Researcher: What surface does the binder cover on the target, the flagellar assembly factor FliW from Paenibacillus?

The target sequence is MRINTLALGEIEYTEEEVLTFPNGIPGFEEYTRFLIIGRGEAFSYLQSLEDEGISFVILNPFDIYRAYEFELSQEDQDELEIRSEEGIEIWSIVTLGKQPEQYTVNLMGPLVVNTVSCLGKQVVLHHSPYGTKHSLVELIANSKEGE

The starting design, a 73-residue minibinder, is GSDDDEFYLVIERVEDENGRVVKYIIQARRNVPRGRVTRVRRRVMSIRDWLDQLAKQDPELARELRRRLGLDQ

Structure prediction before any mutation:
């Protein structure tokens, strides 16, 4: 299968690669079908299959912030149909800016994906120390010093 | 080097006294004690490897981050 994307041009994919976010993403609730493109790169993309112009820059938060830690509740497990730890992926949305100091990472709202069920959800960590706009530069710098 | 410390994504399964899963705890760890912890052993990129990948995508950002971290040549 092929799709044109505004951010990445033409992309080939299989139906098995399609992730369903049944409730979408906050602010983008109407988009429920996505691809993750560029696994293993520094930045990856969460691309809508329903709108060529809807794409989120994402990264694996553990690559740049080793102290990251959170819990998945029973409710999150049920919604994602999690039956084991296998196939669970964690992504954080990156907001780009004009300067490196303006790049931010949403650590309060990780994207949790179950690749076994092909389901995804943005989980909101209400009682965590994390915000939605952590400086990417500061997270990486602090990982080198404070780890 | 000392930067060869490996981190792994660890997913810990917490059960109640009846064996039902109550929650999962998700974190990166250098070493995980044996025993009751269910773990997913996926290697986390080192900062150097992450910057090498970033340089392929956004060379200006990679250069700036290396400079700030004292990793530039």
């Amino acid at each position: 299968m092929r799709i044109n994307t505004l951010a990445l041009g033409e992309i080939e994919y299989t139906e098995e690669e399609v992730l369903t976010f049944p409730n979408g993403i906050p602010g983008f609730e109407e988009y429920t079908r996505f691809l993750i493109i560029g696994r293993g790169e520094a930045f990856s993309y969460l691309q809508s299959l329903e709108d060529e112009g809807i794409s989120f820059v994402i990264l694996n938060p553990f690559d740049i912030y080793r102290a990251y830690e959170f819990e998945l509740s029973q409710e999150d497990q049920d919604e994602l149909e999690i039956r084991s730890e296998e196939g669970i992926e964690i992504w954080s949305i990156v907001t780009l800016g004009k300067q490196p100091e303006q790049y931010t990472v949403n650590l309060m709202g990780p994207l949790v994906v179950n690749t076994v069920s092909c389901l995804g959800k943005q989980v909101v960590l209400h009682h965590s120390p994390y915000g939605t706009k952590h400086s990417l530069v500061e997270l990486i710098a602090n990982s080198k010093e404070g780890e | 080097g000392s930067d060869d410390d490996e981190f792994y994504l660890v997913i810990e399964r917490v059960e109640d006294e009846n064996g039902r899963v109550v929650k999962y705890i998700i974190q990166a760890r250098r070493n995980v004690p044996r025993g009751r912890v269910t773990r997913v052993r996926r290697r986390v990129m080192s900062i150097r490897d992450w910057l090498d990948q970033l340089a392929k995508q956004d060379p200006e950002l990679a250069r700036e981050l290396r400079r700030r971290l004292g990793l530039d040549q």

Modeller: Its strands lie along the target's strand edge at F70 to L72 and reach F62 and E85. Its helices cover the target's A42, F43, P100 and the helix bearing I140. Every structure and binding outcome here comes from computation, not experiment.

Researcher: Does K23L/L54N/E64R weaken or strengthen the binder's grip?

Modeller: It is predicted to weaken it greatly, leaving no reliable pose. K23, in strand 2, loses its charge for pairing with target E71. L54, in helix 1, turns polar where it rested against target A42 and F43. E64, in helix 2, sat near like-charged target E101, but any relief from arginine is hidden. The start remains the incumbent.

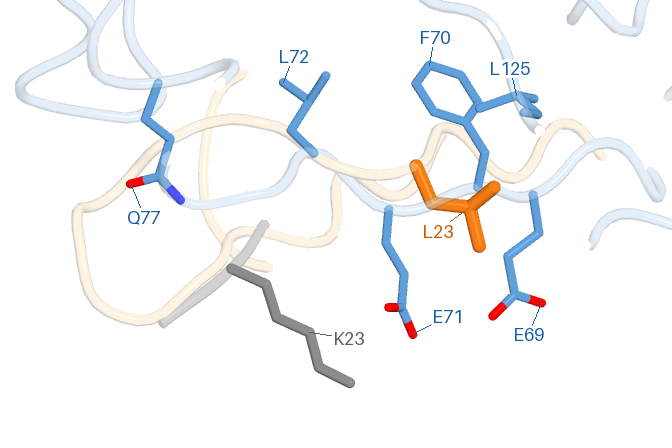
K23L overlaid on the earlier pose near target E71, with the old side chain gray, the new orange and target residues blue. The close-ups each come from a single predicted structure, whose polar contacts are dashed; the discussion ignores those that don't recur across predictions.

Researcher: Is binding better after V22T/Q57I, or not?

Modeller: Not, it's predicted to be worse. Q57, in helix 1, hydrogen-bonds to target E41 and the backbone of A42 and F43. Isoleucine cannot, which is the likely cost, since position 22 in strand 2 only grazes the target either way.

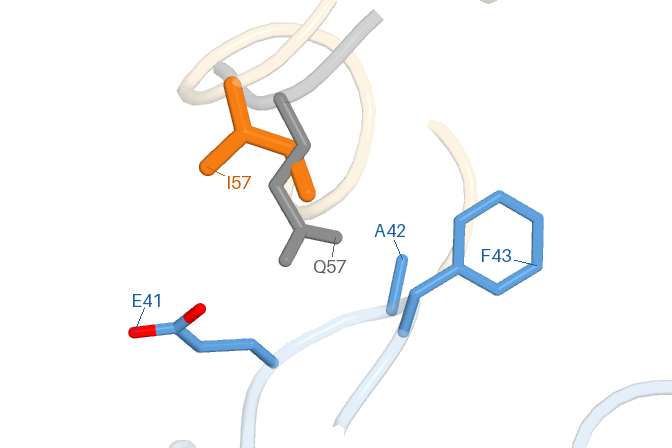
Q57I beside target E41, A42 and F43.

Researcher: Does V22I/I47L/L71I make the binder stickier?

Modeller: No, about equally sticky in the prediction. I22 adds a backbone hydrogen bond to target Q77. L47, in helix 1, keeps target I140 and reaches K144, which loop residue 71 releases. These conservative replacements are not kept.

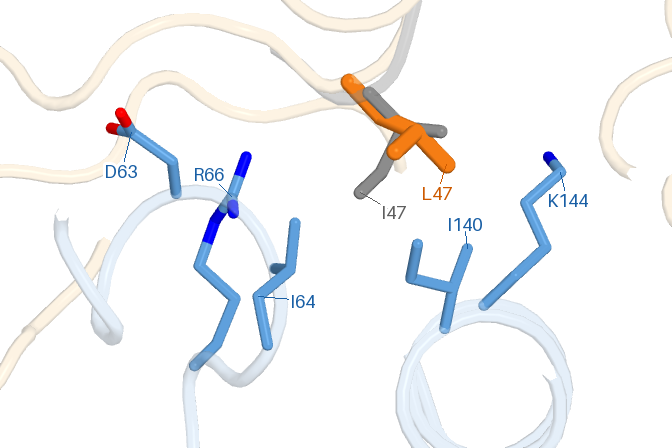
I47L near target I140 and K144.

Researcher: Does Q27I/Q53A loosen or tighten the grip?

Modeller: Neither, the predicted grip is essentially unchanged. Position 27, in strand 2, loses its hydrogen bond to target E69 but still leans on it. A53, in helix 1, keeps target A42 and gives up E41. Neither glutamine looks essential, though the incumbent stays.

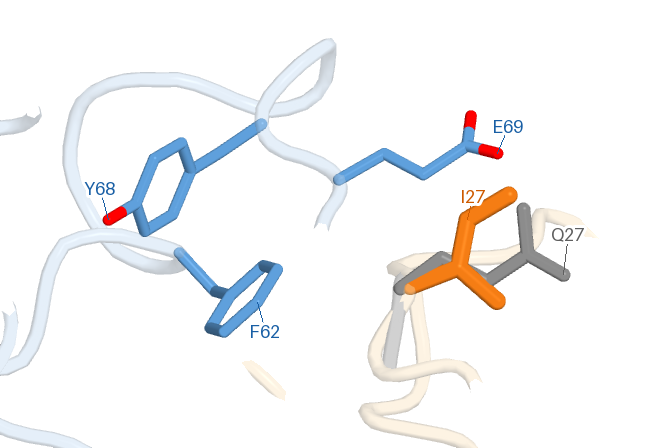
Q27I beside target Y68 and E69.

Researcher: Is binding better after Q27G/R42K/W50F?

Modeller: Not better; it's predicted to be about unchanged. G27 hardly meets the target, and K42, in strand 3, drops arginine's hydrogen bond to the backbone of target I88. F50, in helix 1, loses tryptophan's bond to the target A42 backbone and its contacts with F43 and L136. It still covers target A42, D63, I64 and I140, so a smaller aromatic may suffice here. Nothing carries forward.

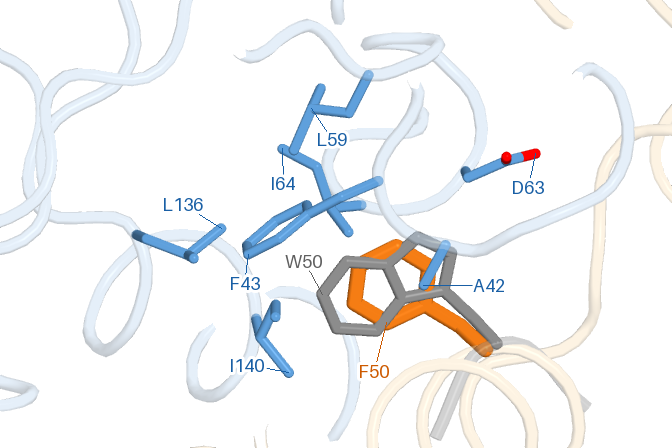
W50F among target A42, F43, I64 and I140.

Researcher: Does F7W/V22L make it stickier?

Modeller: Yes, it's predicted to be stickier, and it becomes the incumbent. W7, in strand 1, lies against target R66 as phenylalanine did, and L22 still only skims the target around Q74. A larger ring may suit arginine's flat, charged end, but the contacts don't explain the gain or separate the replacements.

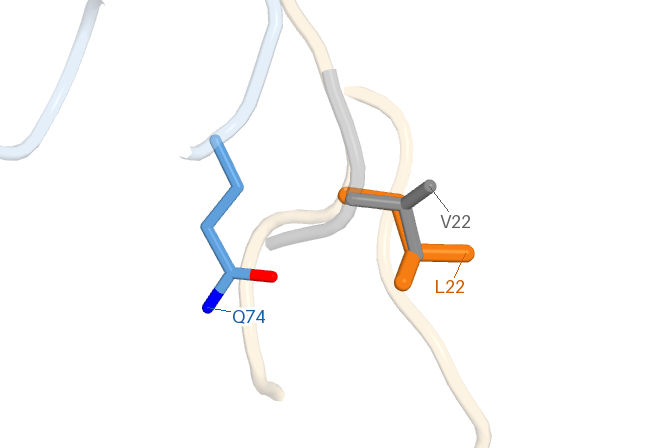
V22L near target Q74.

Researcher: Does L9H/I25L weaken or strengthen the grip?

Modeller: It weakens the modelled grip sharply. Position 9, in strand 1, still touches target F62, and position 25, in strand 2, makes only glancing contact before and after. I suspect polar histidine suits that greasy site poorly, though leucine at 25 could also favor the strand less than isoleucine.

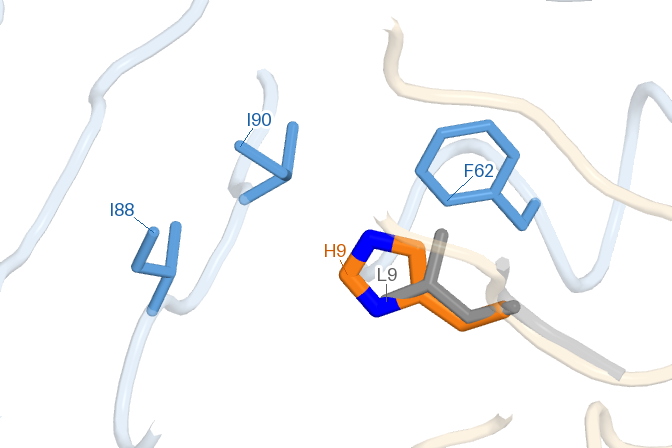
L9H near target F62, I88 and I90.

Researcher: Is binding better after Y24F/L54W, or not?

Modeller: Not, it's predicted to be far worse. F24, in strand 2, keeps tyrosine's backbone pairing with target L72 and its neighbors. W54 reaches further, to target Y103 and L136, but binder Q57 and L61 stop nestling against target F43, and Q57 loses its bond to A42. The bulky ring plausibly crowds them, although the lost hydroxyl at 24 may also matter.

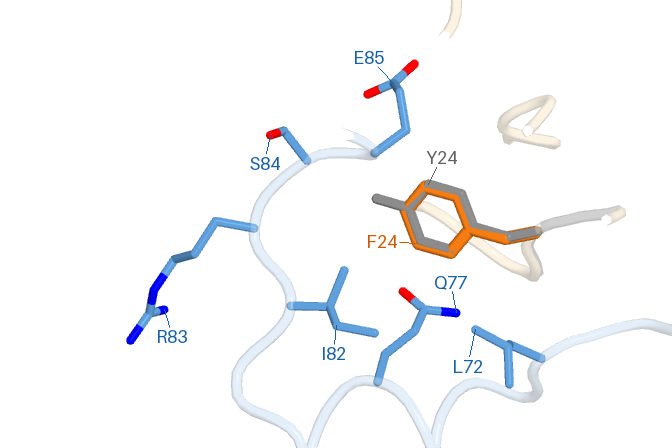
Y24F among target L72, Q77, I82 and E85.

Researcher: Does K23Y/R68Y make it stickier?

Modeller: No, far less sticky by prediction, with no dependable pose. Tyrosine can replace neither the salt bridge from K23 to target E71 nor that from R68, in helix 2, to target E101. Both variants lacking K23 fare badly, which suggests it matters, though neither isolates it.

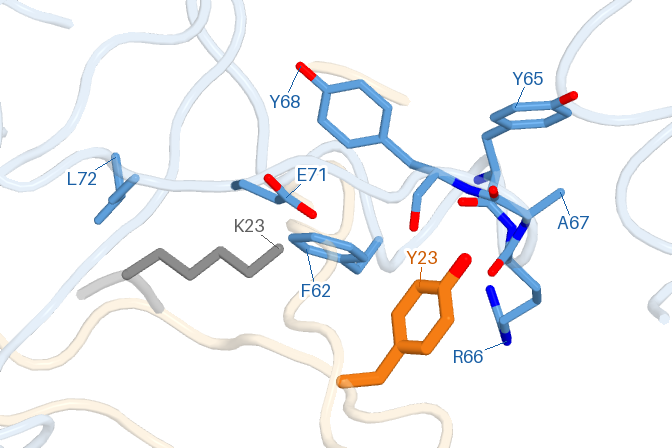
K23Y overlaid on the earlier pose near target E71 and L72.

Researcher: Does W7T/W50F loosen or tighten the grip?

Modeller: It loosens the predicted grip. T7 still touches target R66, with much less surface to offer. F50 again loses the bond to target A42 and contact with F43 and L136. Since W50F was tolerated in another combination, I lean toward position 7 as the cause.

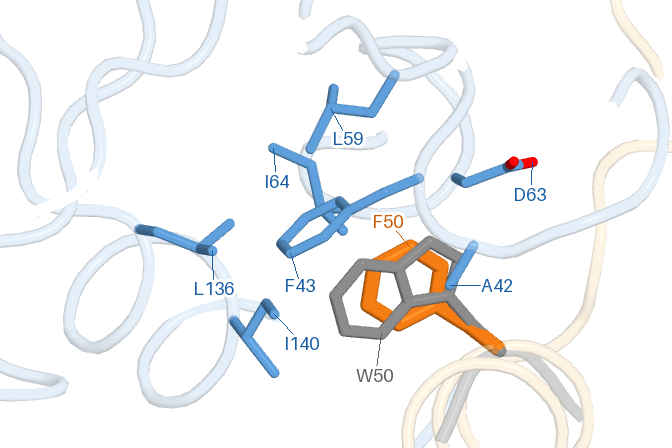
W50F beside target A42, F43 and L136.

Researcher: Is binding better after W7V/D52E/R68Y?

Modeller: No, the prediction is worse. V7 is another small side chain against target R66, and Y68 trades the salt bridge with target E101 for contact with V137. Position 52, in helix 1, stays off the interface. Either loss could count, but the complex holds here with R68Y, which points further toward K23 in the earlier pair.

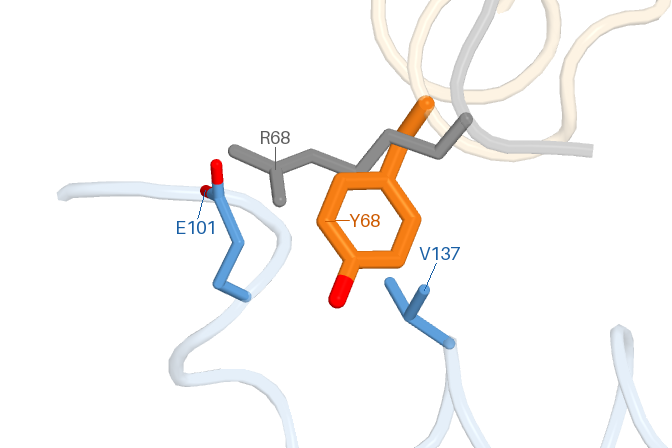
R68Y near target E101 and V137.

Researcher: Does L9D/A28W/W50A make it stickier?

Modeller: No, it's predicted to be far less sticky, and its placement is uncertain. D9 brings charge to the site facing target F62, W28 adds bulk in strand 2 where alanine met target R66, and A50 removes the ring spanning target A42 to I140. Any of these could be responsible.

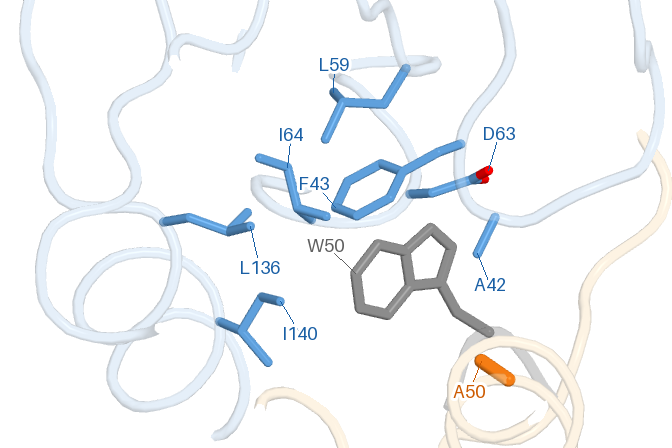
W50A among target A42, F43, I64 and I140.

Researcher: Does I11M/V44Y/W50K weaken or strengthen the grip?

Modeller: It weakens the computed grip severely, again without a trustworthy pose. I11, in strand 1, sat against target E85 and I88, and loop residue V44 against F62 and D63. Flexible methionine and bulky tyrosine may fit poorly there, while K50 brings charge to a largely nonpolar patch. The effects can't be separated.

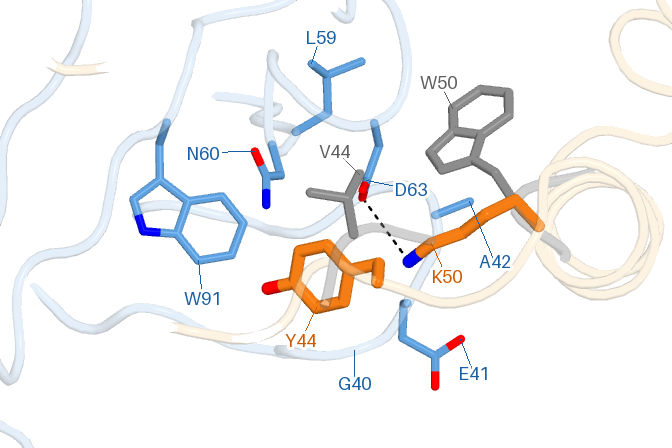
W50K and V44Y near target A42, L59 and D63.

Researcher: Is binding better after Q53W/L69E, or not?

Modeller: Not, it's predicted to be much worse. E69, in helix 2, forms a salt bridge with target K144 but abandons I140 and A141. W53 shifts from target A42 toward G40, and binder Q57 and R42 lose bonds to the target backbone. The new charge pair apparently cannot repay those losses.

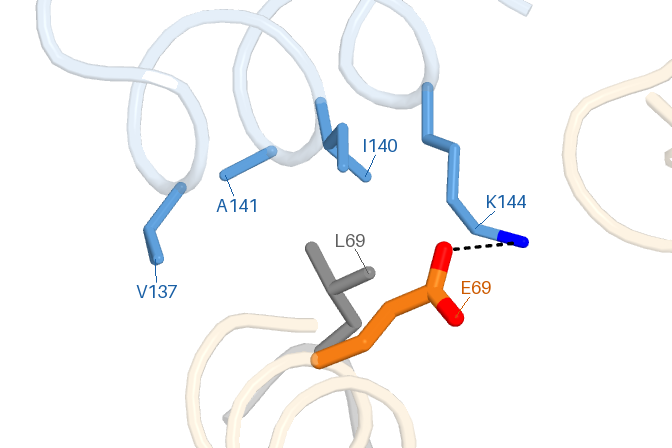
L69E near target I140, A141 and K144.

Researcher: Does T38G/M45K/E64V make it stickier?

Modeller: Yes, stickier in the prediction, and this is the new incumbent. Loop residue K45 keeps methionine's backbone bonds to target D63 and R66, adding a salt bridge with D63 and a bond to the G40 backbone. V64 removes an acid and touches target V137 as well as P100, while G38, in a loop, brushes target E85. Binder D58 gains a bond to target Y103, though R68 loses its bridge to E101. No single replacement can take the credit.

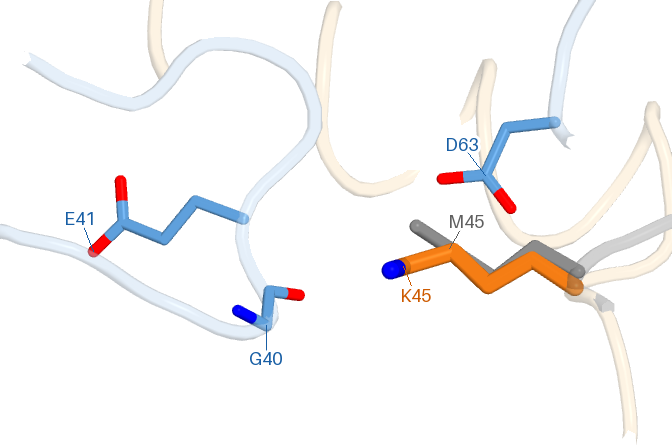
M45K near target G40, E41 and D63.

Researcher: Does V64K/L69N loosen or tighten the grip?

Modeller: It loosens it in the model. K64 keeps target P100 but loses V137. N69 still touches target I140 and bonds to the V137 backbone, yet binder W50 leaves I140 and D58 loses its bond to Y103. This face of helix 2 seems to prefer nonpolar side chains.

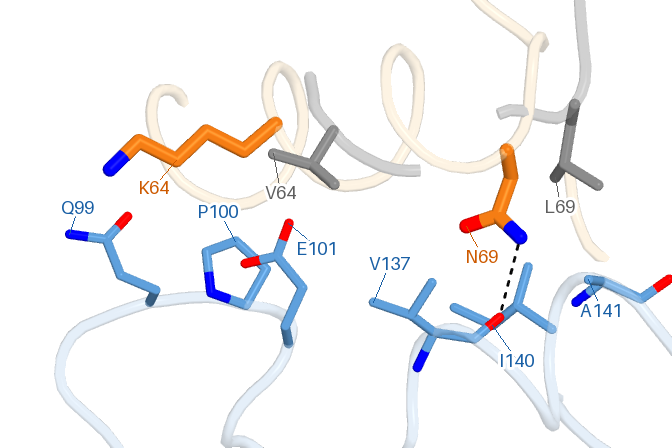
L69N and V64K near target P100, V137 and I140.

Researcher: Is binding better after V40S/K45M?

Modeller: Better, yes, as predicted, and both replacements are kept. S40, in strand 3, hydrogen-bonds to the backbone of target E85, which valine's side chain cannot do. Restoring M45 gives up the salt bridge with target D63 and the bond to G40 but retains its backbone bonds. So lysine appears dispensable, and serine is a plausible source of the gain.

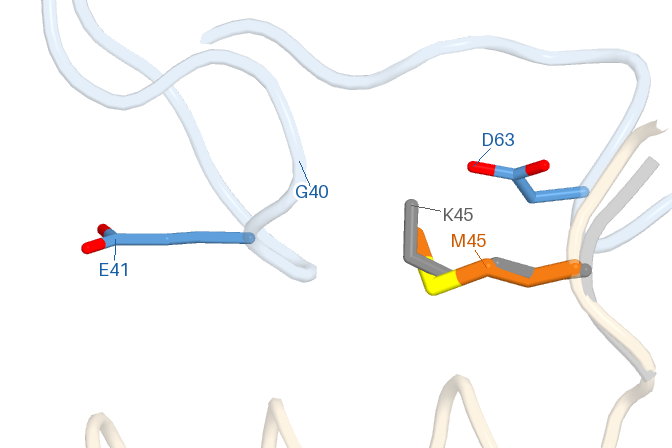
K45M near target G40, E41 and D63.

Researcher: Which design comes out best overall?

Modeller: This last incumbent, carrying F7W/V22L/T38G/V40S/E64V. It is predicted to bind far better than the start, with a confidently modelled interface.

Its sequence is GSDDDEWYLVIERVEDENGRVLKYIIQARRNVPRGRVGRSRRRVMSIRDWLDQLAKQDPELARVLRRRLGLDQ

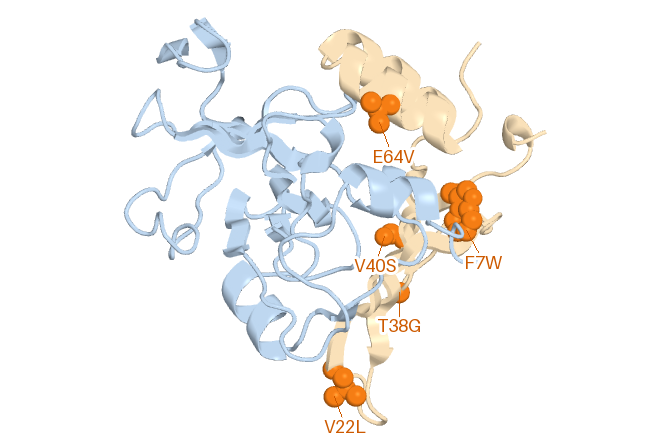
The final complex, with the target pale blue, the binder pale orange and side chains differing from the start as orange spheres.

Researcher: What does this target want from a binder?

Modeller: The predictions favor a strand paired with target F70 and L72 through the backbones of binder I26 and Y24, with K23 facing target E71. They favor nonpolar L9, I26 and V44 around target F62, a large aromatic at 7 against target R66, and a small hydrogen-bonding residue at 40 beside target E85.

On the helices, they favor an aromatic at 50, preferably tryptophan, leucine at 54, and Q57 bonding to the target's E41 to F43 loop. Nonpolar L61, V64, L65 and L69 cover target P100, V137 and I140. Binder positions 27 and 47 look more forgiving.

They argue against polar or charged side chains at 9, 54 and 69, shrinking 7, removing the ring at 50, crowding 54, or trading nonpolar contact for a salt bridge. Because the replacements always come in groups, each of these preferences is an inference.